# Mutations in a minibinder against a FlgN family protein

The target was a FlgN family protein from Thermanaerovibrio.

Target sequence: MRADPDALKSRVEGLIDQEMAIYSALGGLIDREAQCVSDRDMEGLMEVLKEKQSYISRQEELLDLWREVAVSLGVSGGRESSAFWAAISSKVGERGFNDLVLKVNQVRQMAASLLDREREVQGELESHLSELRAKLIQMRNGRQVIRGYGG

Starting binder: MSLYSLLKFLLSNMPKEENKNFLYKGSYELLKEFKETGIEIYEELVESYGFDEEKADEILKKII

All structures and binding effects here came from computation, and experiments might show something different.

## Trial 1: Arginine in place of Ile41

Ile41, in the binder's second helix, rested against target Leu132, Leu136 and Met139. With arginine there, the design was a far poorer predicted binder than the parent sequence. No reliable bound structure emerged, probably because this hydrophobic patch could not accommodate a charge.

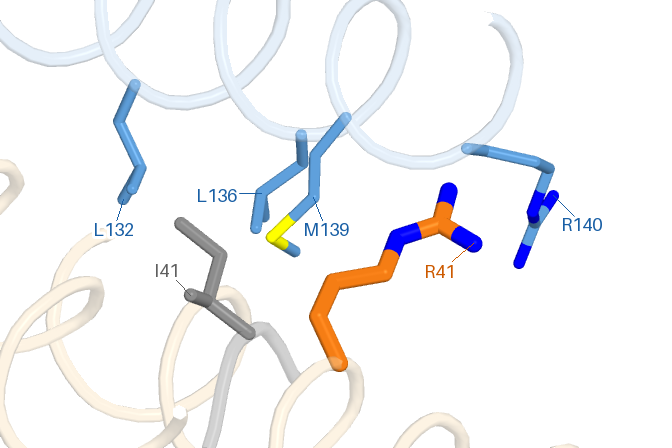
Arginine in place of Ile41 near Leu132, Leu136, Met139 and Arg140, with the old side chain gray, the new one orange and target residues blue. The close-ups each come from a single predicted structure, whose polar contacts are dashed; the text goes by what most predictions agree on, which may be fewer bonds.

## Trial 2: Tyrosine in place of Gly38

Gly38, in the same helix, only grazed target Leu132. The tyrosine variant was predicted to bind worse. Its ring also hardly reached Leu132, and binder Ser48 lost a hydrogen bond to target Arg143. The added bulk may have disturbed the fit without supplying useful packing.

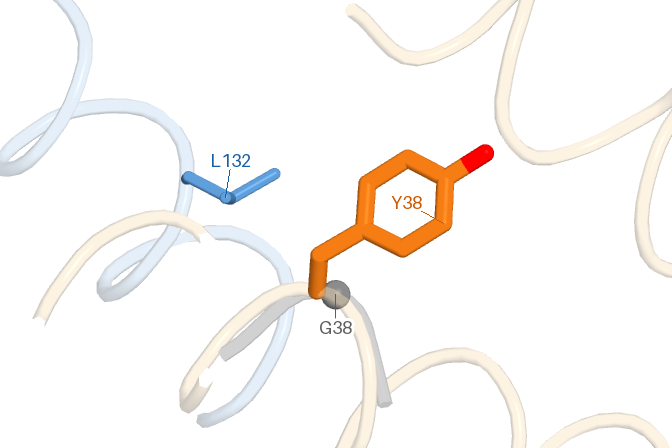
Tyrosine in place of Gly38, beside target Leu132.

## Trial 3: Aspartate in place of Ile64

The binder's last residue, Ile64, made a backbone hydrogen bond to target Arg40. Aspartate there gave a poorer predicted binder. A salt bridge to Arg40 replaced the hydrogen bond, while packing elsewhere was both gained and lost. The ion pair perhaps failed to repay the cost of bringing a charge near hydrophobic surface.

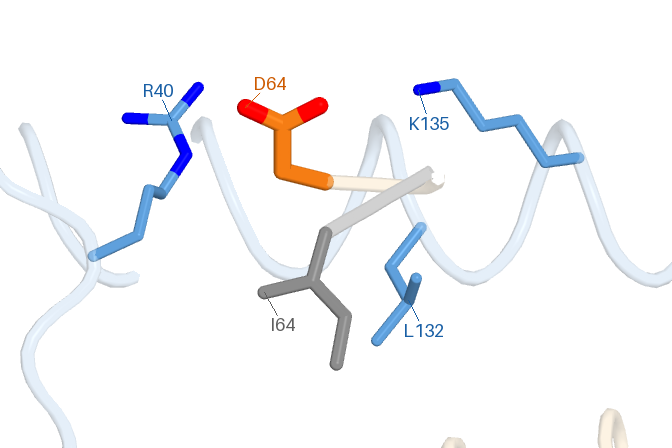
Aspartate in place of Ile64, with target Arg40, Leu132 and Lys135.

## Trial 4: Glutamine in place of Tyr24

From a binder loop, Tyr24 lay against target Leu49, Gln53 and Ile56. Predicted binding was about the same with glutamine. The new residue gave up Leu49 but kept the other two contacts and hydrogen-bonded to Gln53, which may have compensated.

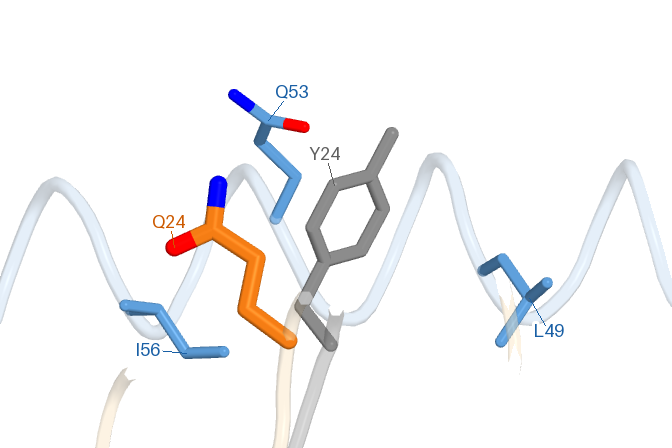
Glutamine in place of Tyr24, with target Leu49, Gln53 and Ile56.

## Trial 5: Glutamine in place of Asn13

Asn13, in the binder's first helix, touched target Arg108 and hydrogen-bonded to it. Lengthening it to glutamine left predicted binding essentially unchanged. The contact survived without the hydrogen bond, and binder Lys20 gained a salt bridge to target Glu60. The lost bond was apparently minor or replaceable.

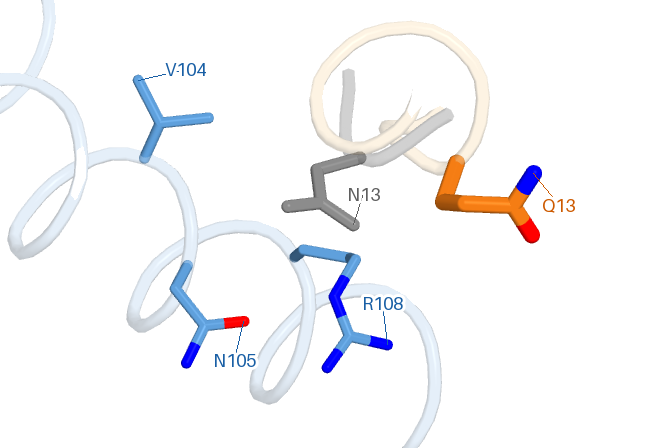
Glutamine in place of Asn13, near target Val104, Asn105 and Arg108.

## Trial 6: Aspartate in place of Ser48

Ser48, in the binder's second helix, leaned on target Arg143 and formed a hydrogen bond with it. The aspartate variant was predicted to bind about as well as the parent sequence. It made a salt bridge to Arg143, and the Lys20 bridge reappeared. Competition from water may have limited the value of these ion pairs.

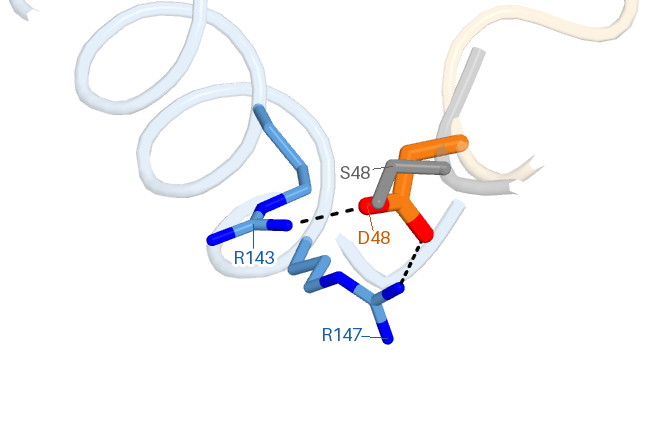
Aspartate in place of Ser48, with target Arg143 and Arg147.

## Trial 7: Asparagine in place of Leu11

Leu11, in the binder's first helix, covered target Glu80, Ser81 and Ser82. Asparagine made no real difference to predicted binding. It touched only Ser81, hydrogen-bonding to its backbone, which suggested that this polar surface had little need of a hydrophobic partner.

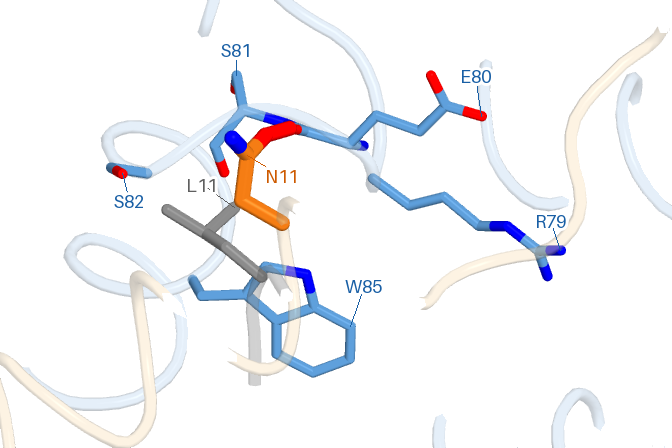
Asparagine in place of Leu11, near target Arg79, Glu80, Ser81, Ser82 and Trp85.

## Trial 8: Isoleucine in place of Leu11

The same binder leucine, lying over target Glu80, Ser81 and Ser82, was next changed to isoleucine. Predicted binding again held level. Isoleucine kept all three contacts; farther away, binder Leu45, Tyr49 and Phe51 reached target Ile146 as Ser48 left Arg143. Position 11 seemed tolerant of both polarity and branching.

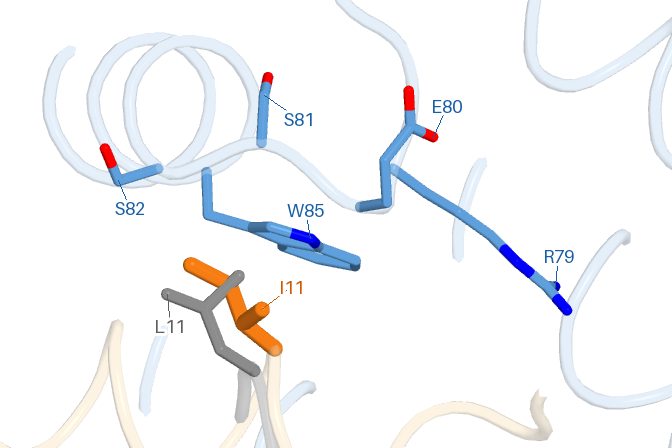
Isoleucine in place of Leu11, near target Arg79, Glu80, Ser81, Ser82 and Trp85.

## Trial 9: Leucine in place of Ile64

Binder Ile64, whose backbone bonded to target Arg40, was this time replaced by leucine. The result was a comparable predicted binder. Leucine lost that bond but met target Leu132, and the shift toward Ile146 recurred. Since aspartate had also lost the bond and fared worse, hydrophobic character probably mattered more here.

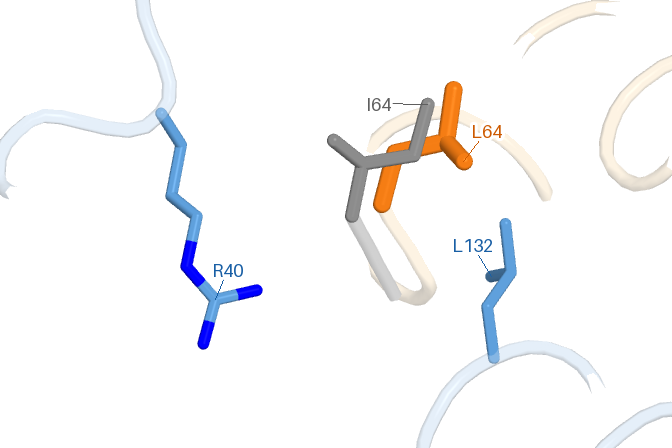
Leucine in place of Ile64, with target Arg40 and Leu132.

## Trial 10: Phenylalanine in place of Leu3

Leu3, early in the binder's first helix, made only glancing contact with target Ser89 and Phe97. The phenylalanine variant was predicted to bind better and became the parent sequence. Its ring settled against Phe97, although binder Leu7 and Leu11 each lost a contact. The larger aromatic side chain likely closed a gap that leucine had left.

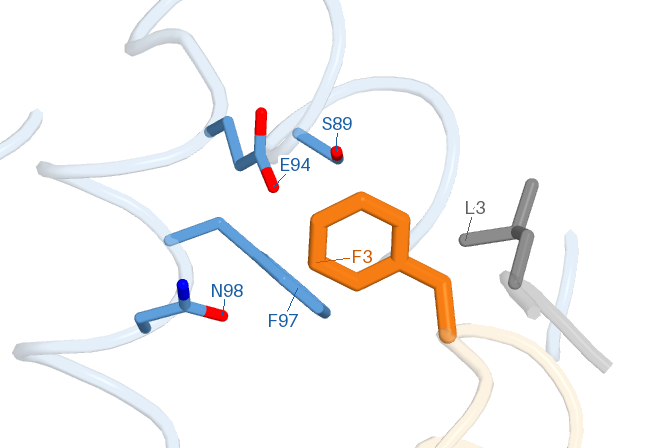
Phenylalanine in place of Leu3, with target Ser89, Glu94, Phe97 and Asn98.

## Trial 11: Isoleucine in place of Val46

Val46, in the binder's second helix, had no lasting contact with the target. With isoleucine, predicted binding matched that of the new parent sequence. This residue also stayed clear of the target, so its extra carbon presumably had nothing to add.

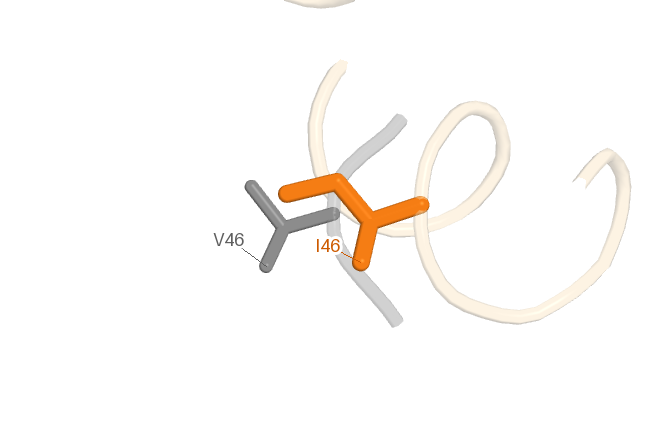
Isoleucine in place of Val46, with no target residue close enough to draw.

## Trial 12: Phenylalanine in place of Leu6

Leu6, one turn from Phe3 in the binder, sat against target Val101. Phenylalanine here produced a poorer predicted binder. The ring met the same valine and found no new partner. The contacts did not explain the decline, though the site may have been too tight for a ring.

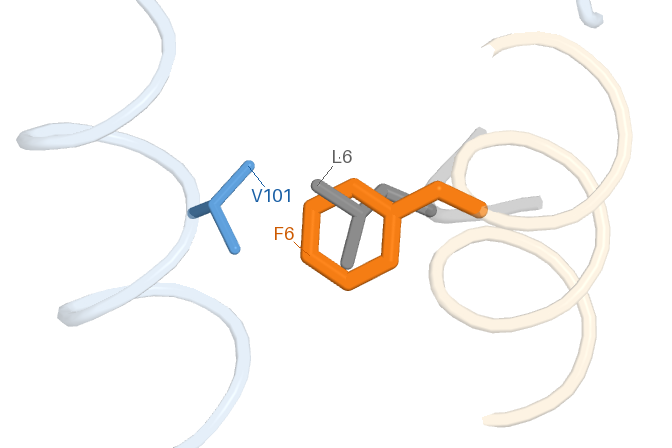
Phenylalanine in place of Leu6, beside target Val101.

## Trial 13: Tyrosine in place of Asn19

Asn19, in the loop after the binder's first helix, touched target Leu115. The design carrying tyrosine was predicted to bind worse. It retained Leu115, and binder Phe9 and Leu11 even gained contacts, leaving the cause unclear. The loop may have needed the backbone conformations that asparagine readily adopts.

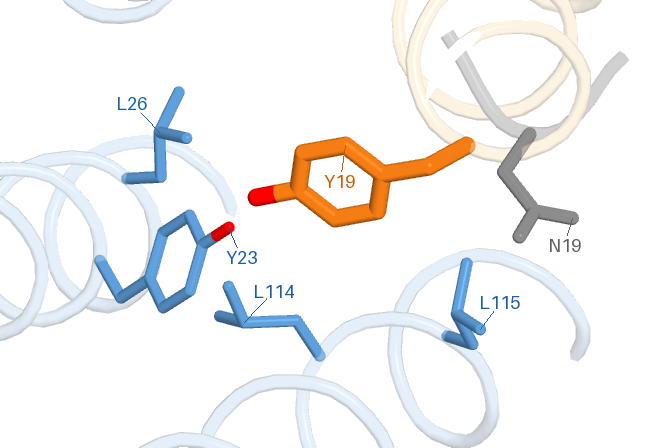
Tyrosine in place of Asn19, with target Tyr23, Leu26, Leu114 and Leu115.

## Trial 14: Leucine in place of Phe34

Phe34, in the binder's second helix, nestled among target Met42, His128, Leu129 and Leu132. The mutation to leucine gave a poorer predicted binder. The smaller residue no longer reached Met42, although binder Ile64 now did. The pocket probably needed the full volume of the ring.

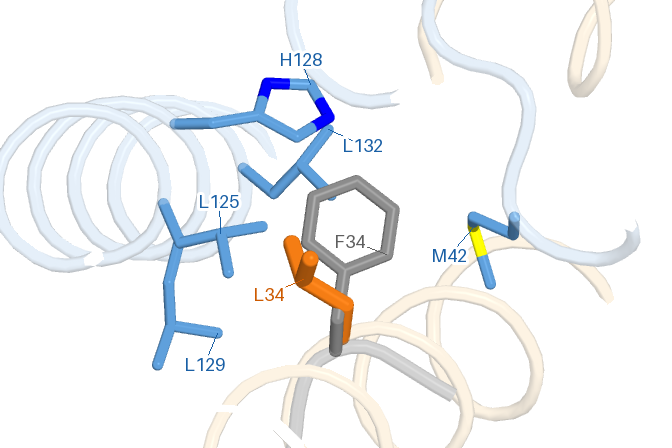
Leucine in place of Phe34, with target Met42, Leu125, His128, Leu129 and Leu132.

## Trial 15: Aspartate in place of Thr37

A turn farther along the binder, Thr37 pressed against target Leu132 and Arg133. With aspartate, the design was predicted to bind far worse. The modelling yielded no dependable complex. Despite the nearby arginine, burying a carboxylate against leucine was probably costly, echoing the result at position 41.

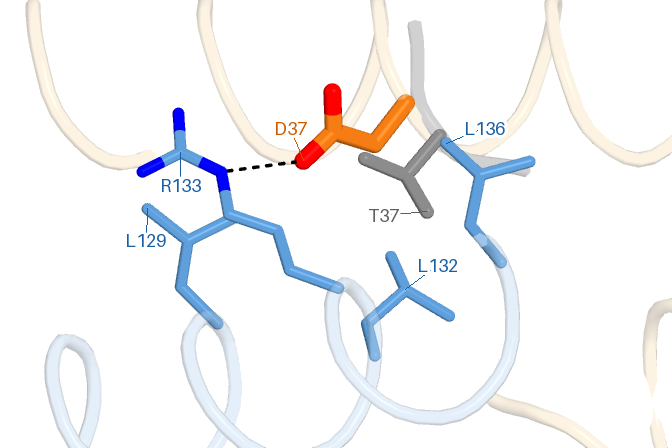
Aspartate in place of Thr37, with target Leu129, Leu132, Arg133 and Leu136.

## Trial 16: Isoleucine in place of Lys35

Lys35, in the binder's second helix, just brushed target Met46. Isoleucine there made a far better predicted binder, which became the parent sequence.

Ile35 itself scarcely touched target Met42, but the binding arrangement changed. The binder's first helix left target Phe97, Val101 and Arg108; its Phe3 and Leu7 now met Met42, and its Leu6 met Glu43. Removing the lysine's charge may have let that helix settle over the methionine-rich surface, making the benefit largely indirect.

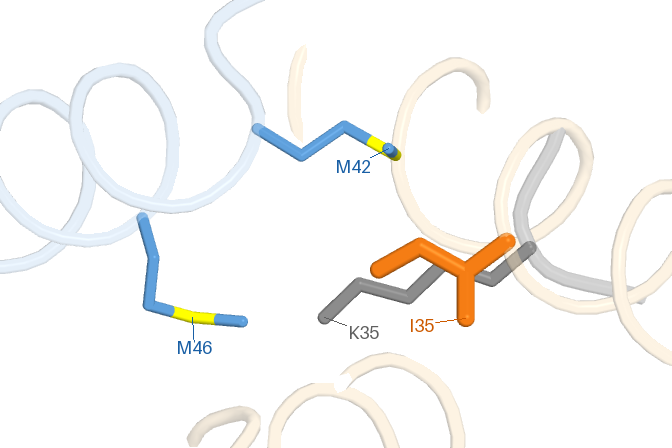
Isoleucine in place of Lys35, with target Met42 and Met46.

## Trial 17: Serine in place of Asn21

In the shifted complex, binder loop residue Asn21 lay against target Ile56. The serine variant was predicted to bind worse than the parent sequence. It kept that contact, while binder Phe22 gained packing with target Gln122 and binder Tyr49 lost packing with target Arg143. These changes offered no clear explanation.

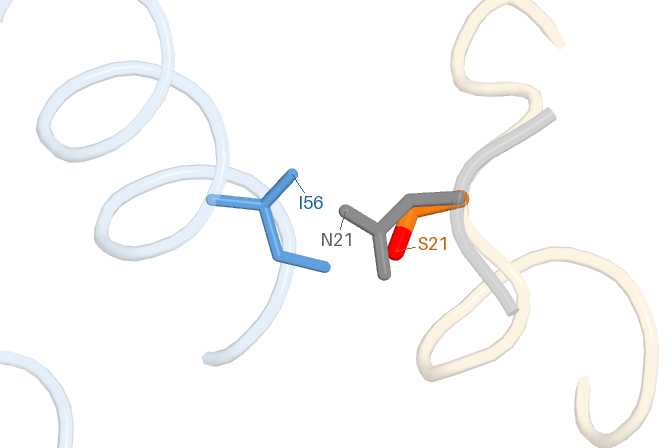
Serine in place of Asn21, beside target Ile56.

## The resulting design

The best design carried two mutations, phenylalanine in place of Leu3 and isoleucine in place of Lys35. It was a far better predicted binder than the starting sequence, with a confidently modelled interface.

Final binder: MSFYSLLKFLLSNMPKEENKNFLYKGSYELLKEFIETGIEIYEELVESYGFDEEKADEILKKII

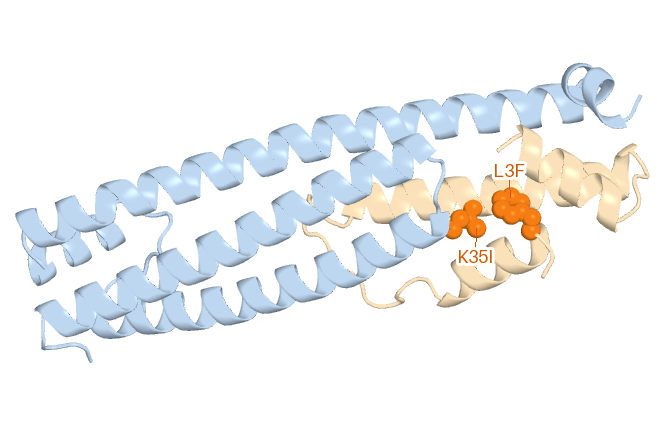
The final complex, with the target pale blue, the binder pale orange and the mutated side chains as orange spheres.

## What the target wants from a binder

The predictions favored an uncharged face on the binder's second helix: a large ring at position 34, threonine at 37 and isoleucine at 41, meeting target Met42, Leu129, Leu132, Leu136 and Met139. Charge at 37 or 41 was the most damaging change modelled. Binder Phe22, Leu23, Leu30, Leu31 and Tyr49 extended the packing, and Glu33, Glu40 and Glu44 paired with target Arg133 and Arg140, though none of these was varied.

Isoleucine was favored over lysine at binder position 35, with the first helix lying across target Met42, Glu43 and Met46. Phenylalanine was preferred at position 3, although it was compared with leucine only before that helix moved.

The models also favored a hydrophobic residue at binder position 64, asparagine at 19 and 21, and avoiding aromatic rings at 6 and 38. Positions 11, 13, 24, 46 and 48 tolerated the mutations tried in the earlier arrangement, and new salt bridges made by mutated residues brought no predicted gain.